Designing a minibinder against ribosomal protein bL9

The target is large ribosomal subunit protein bL9 from the Patescibacteria group.

Target sequence: MQVILTKDVARVGRRYEVVDVSSGYANNFLYPQKLAEPATPAKILLLEKKREKNQEEERIRNEELALKFKNLEGTTLTITVKSDEQGNLYKKINSGDIASALLSDHAITLPETAIFLESPIDKTGDHEVTVEHGDNKATITIQVVRE

Starting minibinder: SKVDIDKETEKLFNKHMKILGYDPVAAKVLKKQIAIFKQIVNEGLTKQEFYIKMYERLFPALTEEELAYFAKNGEVFDGMIDDLYKVFQRVQNQ

In silico complex, binder last:
């Protein structure tokens, strides 16, 4: 018979999993201890639809991100900041600043850890930066210009 | 009248082995059910406590092969526990 586990049960399954078990095991062990409930066709269908919806949403997000990385490859991201006459920045540019610029200019939301910067940028000019998240990778140029 | 536990469990072993086609894996599971029964038969258990202990102690004792076999033949092994409960009742009333 099919049951929905309401708690993790060793060697049987995880919480919210639909599992097929013997009638005696369900009636005499699982139900008395509140470890499972009967899996009605309606509850099974609801769980399946929710899982399918979550998988489709994740697939769409991954496809959108992959397209954004493909379009990002080889682009130039310009950041305007204050510097001295020799091009030394008064405030260094870190991975967070680059992530903010990617969101602002390209509508790409990434964690700081996705931006590979060996040290904060401290000079004007062109700086190559690798952006990587999951299976997606792009190399971009950060063009730092004097305000 | 005193219940001969070894004789009764041997009868039940043979009954369920016949149902399961004398499969060696079935023998291993049935023997483990009998071993657990013998551990608890003299405890003053309610019906619910008997069944909970039988199932609770069985699954950790099974190998992966025996667990898979139990999953395919679960109704037969439920019937074994039901028959063991009848022996338990007779022991309680002796």
């Amino acid at each position: 018979m099919q049951v929905i586990l309401t708690k993790d049960v060793a060697r049987v399954g995880r919480r919210y999993e639909v599992v097929d078990v013997s009638s005696g095991y369900a009636n005499n062990f699982l139900y008395p201890q509140k470890l499972a409930e009967p899996a009605t066709p309606a509850k099974i269908l609801l769980l399946e639809k929710k899982r399918e919806k979550n998988q489709e949403e994740e697939r769409i997000r991954n496809e959108e991100l992959a397209l954004k990385f493909k379009n990002l490859e080889g682009t130039t991201l310009t950041i305007t900041v204050k510097s001295d006459e020799q091009g030394n920045l008064y405030k260094k540019i870190n991975s967070g600043d680059i992530a903010s610029a990617l969101l602002s200019d390209h509508a790409i939301t990434l964690p700081e850890t996705a931006i590979f910067l060996e040290s904060p940028i401290d000079k004007t000019g062109d700086h190559e930066v690798t952006v990587e998240h999951g299976d997606n990778k792009a190399t971009i140029t950060i063009q730092v210009v004097r305000e | 009248s005193k219940v001969d536990i070894d004789k009764e469990t041997e009868k039940l072993f043979n009954k369920h082995m016949k149902i399961l086609g004398y499969d060696p894996v079935a023998a291993k599971v049935l023997k483990k059910q009998i071993a657990i029964f013998k551990q608890i038969v003299n405890e003053g258990l309610t019906k619910q406590e008997f069944y909970i202990k039988m199932y609770e102690r069985l699954f950790p004792a099974l190998t992966e092969e025996e667990l898979a076999y139990f999953a395919k033949n679960g109704e037969v092994f439920d019937g074994m526990i039901d028959d063991l409960y009848k022996v338990f009742q007779r022991v309680q009333n002796q």

All structures and binding outcomes here are computed, and none has been checked by experiment.

What does Phe59Tyr, in the binder's third helix, do to the starting design?

Prediction: It impairs binding. Like phenylalanine, tyrosine rests against the target's Val12 and Tyr25, but the hydrogen bond from its backbone to target Arg11 disappears. Binder Asp78 also stops packing against target Gly24. The added hydroxyl may shift the fit, and Phe59 stays.

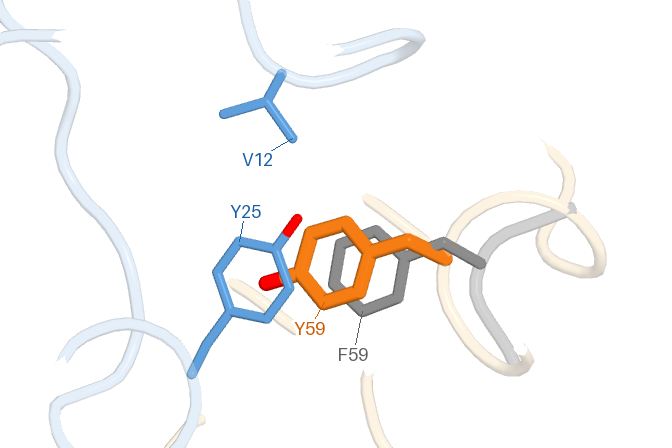
Phe59Tyr is shown near target Val12 and Tyr25, with the old side chain in gray, the new one in orange and target residues in blue. These views use one predicted model apiece and draw its polar contacts as dashes; the text goes by what most predictions agree on, which may be fewer bonds.

How does Phe70Leu fare in the binder's fourth helix?

Prediction: The calculation favors it. Phenylalanine only grazes target Ser22, and leucine makes no lasting contact with the target, so the contacts do not explain the gain. Leu70 enters the working design, the best so far and the basis for the next candidate.

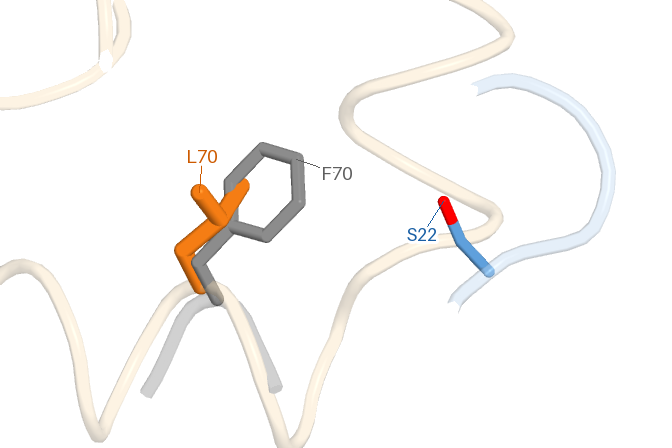
Phe70Leu is shown with target Ser22.

What happens with Glu64Ser, also in the fourth helix?

Prediction: This mutation is expected to hurt. Glutamate forms a salt bridge with target Arg11, whereas the short, neutral serine hardly reaches it. Losing the charge pair is the likely cost, and Glu64 is kept.

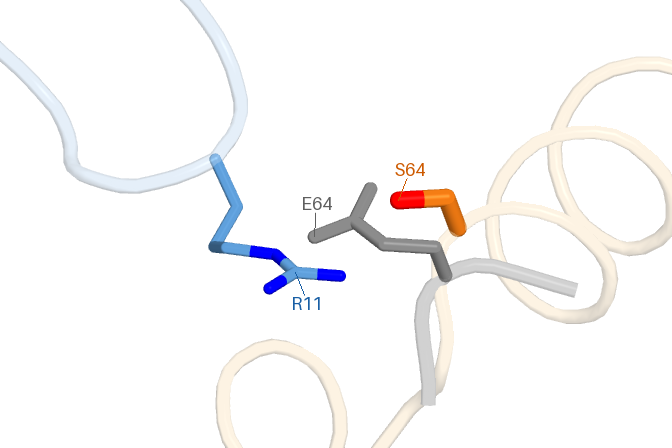
Glu64Ser is shown with target Arg11.

What is the effect of Phe59Val?

Prediction: Binding is predicted to weaken. Valine retains the backbone hydrogen bond to target Arg11 and the contact with Tyr25, but loses Val12. A short side chain branched close to the backbone may suit this helical position poorly. Phe59 remains.

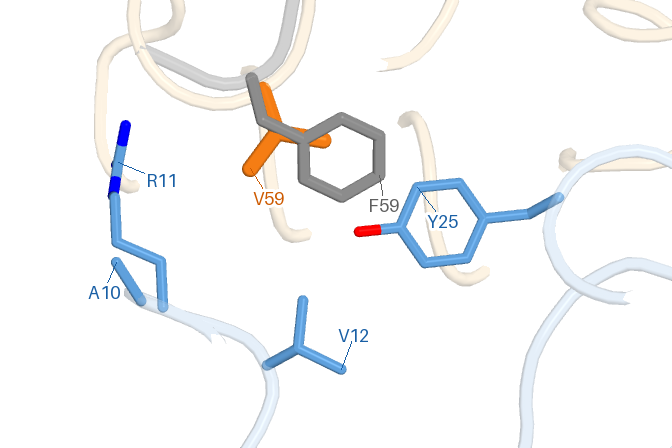
Phe59Val is shown among target Ala10, Arg11, Val12 and Tyr25.

How does the binder respond to Tyr51Gln + Asp78Pro?

Prediction: The pair is strongly disfavored, and no reliable bound arrangement emerges. In the working design, Tyr51 in the third helix leans on target Asn28, while Asp78 in the fourth hydrogen-bonds to target Ser22 and the backbone of Gly24. Proline cannot replace that carboxylate and tends to disrupt helices, but either mutation could be responsible. Both are dropped.

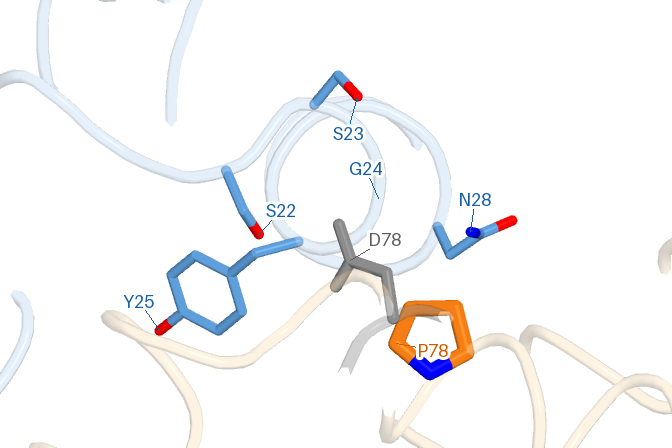
Asp78Pro is shown with target Ser22, Ser23, Gly24, Tyr25 and Asn28.

What does Tyr55His do in the third helix?

Prediction: It is expected to hurt badly, leaving the binder's placement uncertain. Tyr55 lies against the target's Gly24, Tyr25, Asn28 and Phe29. Histidine's smaller, more polar ring probably cannot fill this partly aromatic site as well, so tyrosine stays.

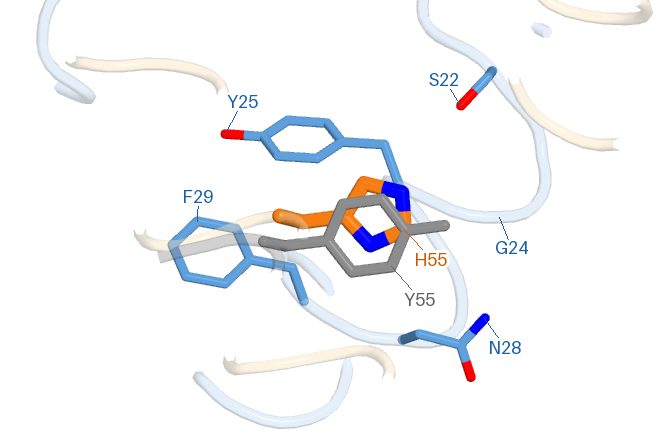
Tyr55His is shown with target Ser22, Gly24, Tyr25, Asn28 and Phe29.

What follows from Glu75Tyr in the fourth helix?

Prediction: The calculation disfavors this candidate. Glutamate accepts a hydrogen bond from the backbone of target Ser23, while tyrosine merely brushes Ser22. A flexible carboxylate seems better suited to this polar spot than a bulky ring, and Glu75 is retained.

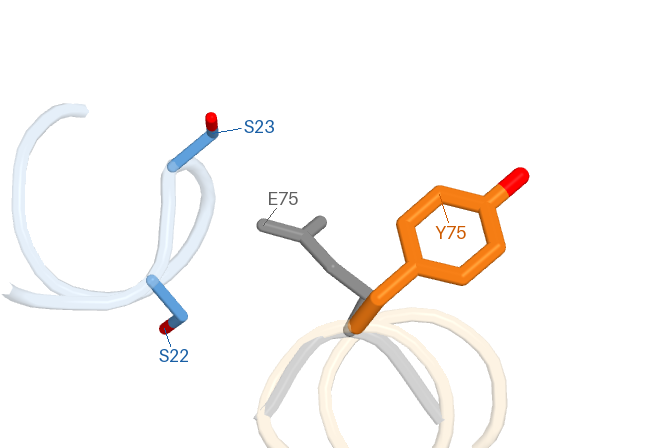
Glu75Tyr is shown beside target Ser22 and Ser23.

Does Phe59Trp change anything?

Prediction: Binding is expected to stay about the same. Tryptophan reproduces the backbone hydrogen bond to target Arg11 and the packing with Val12 and Tyr25. There appears to be room for the larger ring but no reward, so the working design keeps phenylalanine.

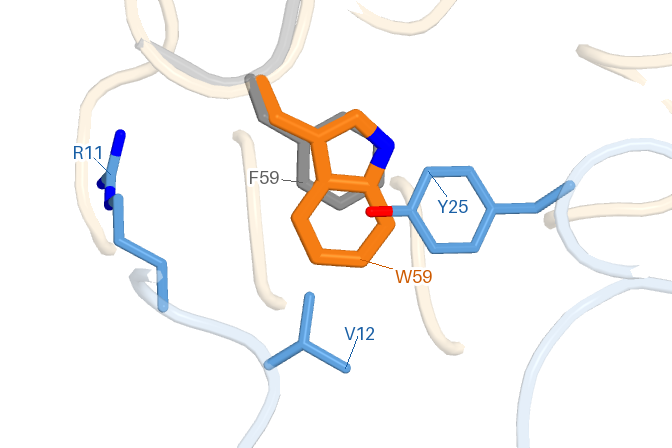
Phe59Trp is shown with target Arg11, Val12 and Tyr25.

How does Ala71Lys, in the fourth helix, affect the complex?

Prediction: It is predicted to improve binding. Alanine has no consistent contact with the target, but lysine is long enough to hydrogen-bond to the backbone of target Arg11. Binder Gln48, in the third helix, also gains a contact with target Pro32. These additions plausibly explain the gain, and Lys71 is carried forward.

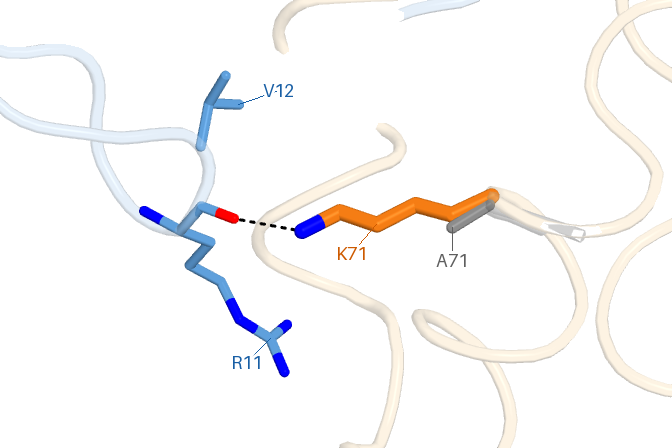
Ala71Lys is shown near target Arg11 and Val12.

What comes of Leu67Phe + Asp78His, both in the fourth helix?

Prediction: Together they are expected to impair binding severely. Phenylalanine lies against target Arg11 as leucine does. Histidine still touches target Gly24 and adds packing and a hydrogen bond with Asn28, but gives up aspartate's bonds to Ser22 and the Gly24 backbone. Binder Lys71 loses its bond to Arg11 too. The lost bonds may outweigh the new contacts, though the cost cannot be assigned to one mutation. Neither is kept.

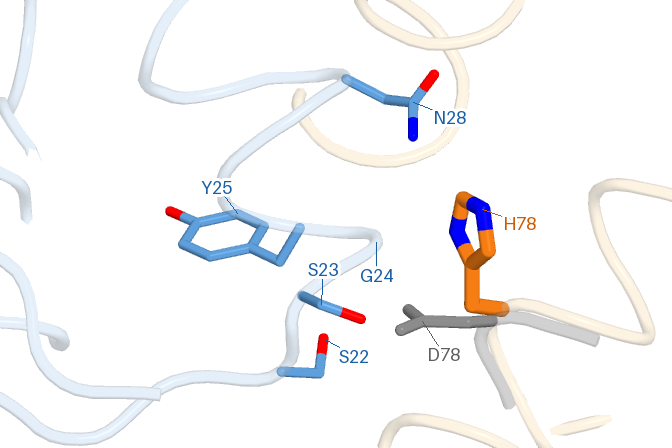
Asp78His is shown with target Ser22, Ser23, Gly24, Tyr25 and Asn28.

How does Tyr55Leu compare with the working design?

Prediction: The calculation disfavors it heavily. Leucine still meets target Tyr25, Asn28 and Phe29 but no longer covers Gly24, and binder Glu75 loses a hydrogen bond to target Ser23. Taken with the histidine result, this suggests that neither a nonpolar side chain nor a small ring is enough. Tyr55 stays, probably because the site needs its reach and flat face.

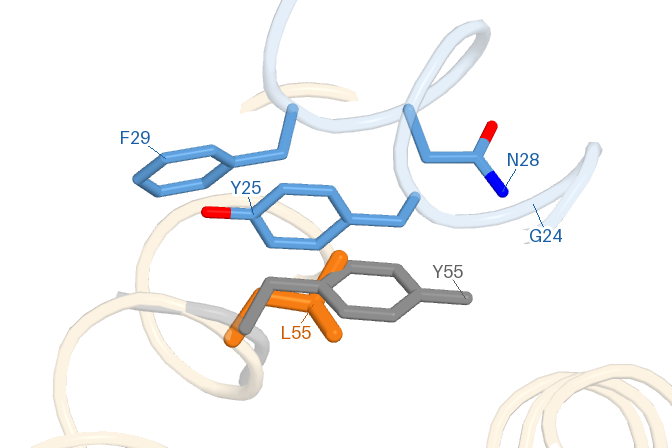
Tyr55Leu is shown with target Gly24, Tyr25, Asn28 and Phe29.

What about Glu56Tyr + Leu62Glu, in the third helix and the loop after it?

Prediction: A large loss of binding is expected. Tyrosine takes over glutamate's contact with target Phe29, but the new Glu62 lacks the backbone hydrogen bond that Leu62 makes to target Arg11. Binder Phe59 also loses its bond to Arg11 and its contact with Val12. The binder seems to loosen around this target loop, although either mutation could be the cause. Both are discarded.

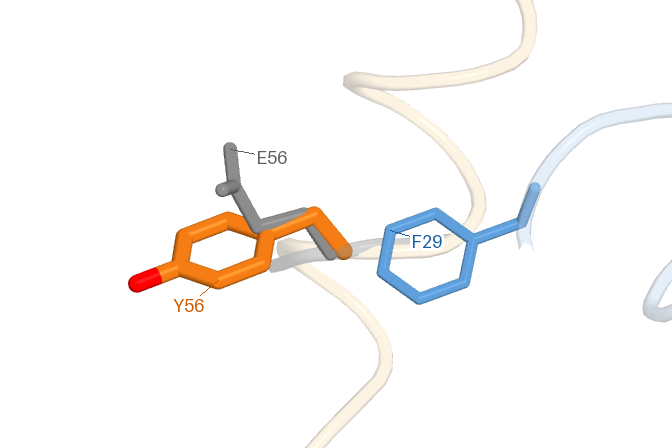
Glu56Tyr is shown beside target Phe29.

Where does Phe59Met leave the design?

Prediction: The calculation finds little difference. Methionine keeps the backbone hydrogen bond to target Arg11 but packs against neither Val12 nor Tyr25. Those contacts therefore look dispensable, and the loss of Val12 is unlikely by itself to explain the valine result. Phe59 is retained.

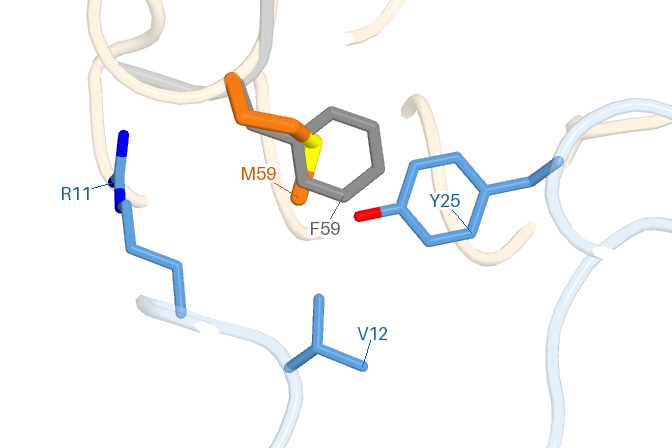
Phe59Met is shown with target Arg11, Val12 and Tyr25.

What does Glu56Asp + Pro60Ala do in the third helix?

Prediction: The pair is expected to help. Aspartate rests against target Phe29 as glutamate does, and alanine, like proline, only skims target Arg11. The contacts offer no explanation. Removing proline might relax the helix, but neither mutation is tested alone. Both join the working design.

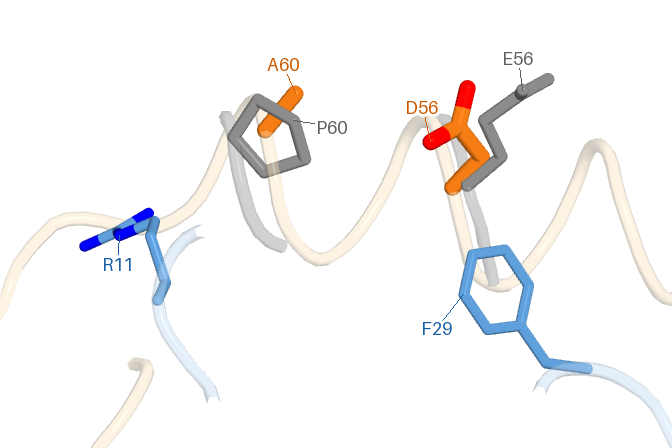
Glu56Asp + Pro60Ala is shown with target Arg11 and Phe29.

How does Leu67Glu + Gly74Phe fare in the fourth helix?

Prediction: It is predicted to impair binding substantially. Glu67 keeps leucine's packing against target Arg11 and adds a salt bridge to it. Phe74 meets target Val21, Ser22 and Tyr25, where glycine only grazes Ser22. However, binder Glu64 loses its own salt bridge to Arg11, Phe59 leaves target Val12, and Glu75 trades its bond to the target's Ser23 backbone for packing against Ser22. The new contacts appear to displace established ones, with each mutation's share unknown. Neither is adopted.

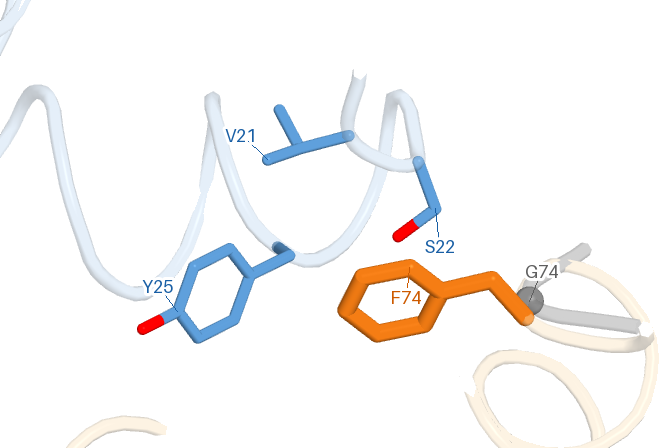
Gly74Phe is shown with target Val21, Ser22 and Tyr25.

The best design overall carries Glu56Asp + Pro60Ala + Phe70Leu + Ala71Lys. It is predicted to bind far better than the starting design, and its interface is modelled with confidence.

Final sequence: SKVDIDKETEKLFNKHMKILGYDPVAAKVLKKQIAIFKQIVNEGLTKQEFYIKMYDRLFAALTEEELAYLKKNGEVFDGMIDDLYKVFQRVQNQ

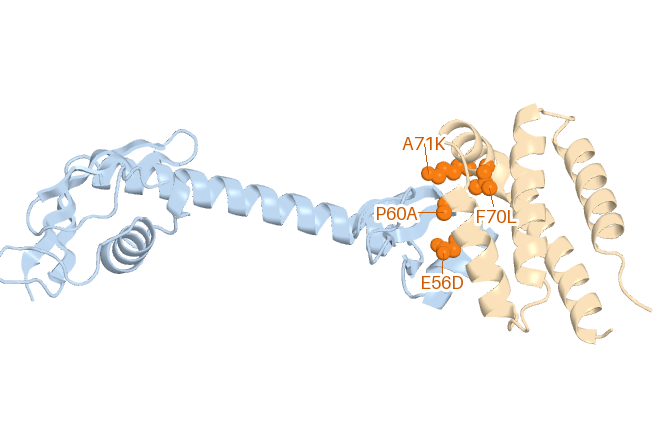
The final complex is shown with the target in pale blue, the binder in pale orange and the side chains that differ from the start as orange spheres.

What does this target want from a binder?

On the target's helical patch, the predictions favor tyrosine at binder position 55, lying across Gly24, Tyr25 and Phe29. Around it, binder Gln48, Tyr51, Ile52 and Asp56 cover target Pro32, Asn28, Phe29 and Gln33. The acidic side chains of binder Glu75 and Asp78 suit the hydrogen-bond donors from target Ser22 to Gly24, though the evidence for Asp78 comes from paired mutations.

At target Arg11, the predictions favor a salt bridge from binder Glu64, packing from Leu67, backbone hydrogen bonds from positions 59 and 62, and Lys71 reaching the arginine's backbone. Position 59 does best with a large, mostly nonpolar side chain: phenylalanine, tryptophan or methionine. Leu70 is also favored, as is Asp56 paired with Ala60, without any new contact to account for it.

The predictions argue against histidine or leucine at 55, tyrosine or valine at 59, serine at 64 and tyrosine at 75. They also disfavor combinations that add contacts at the expense of the existing bonds to target Arg11 and the Ser22 to Gly24 stretch.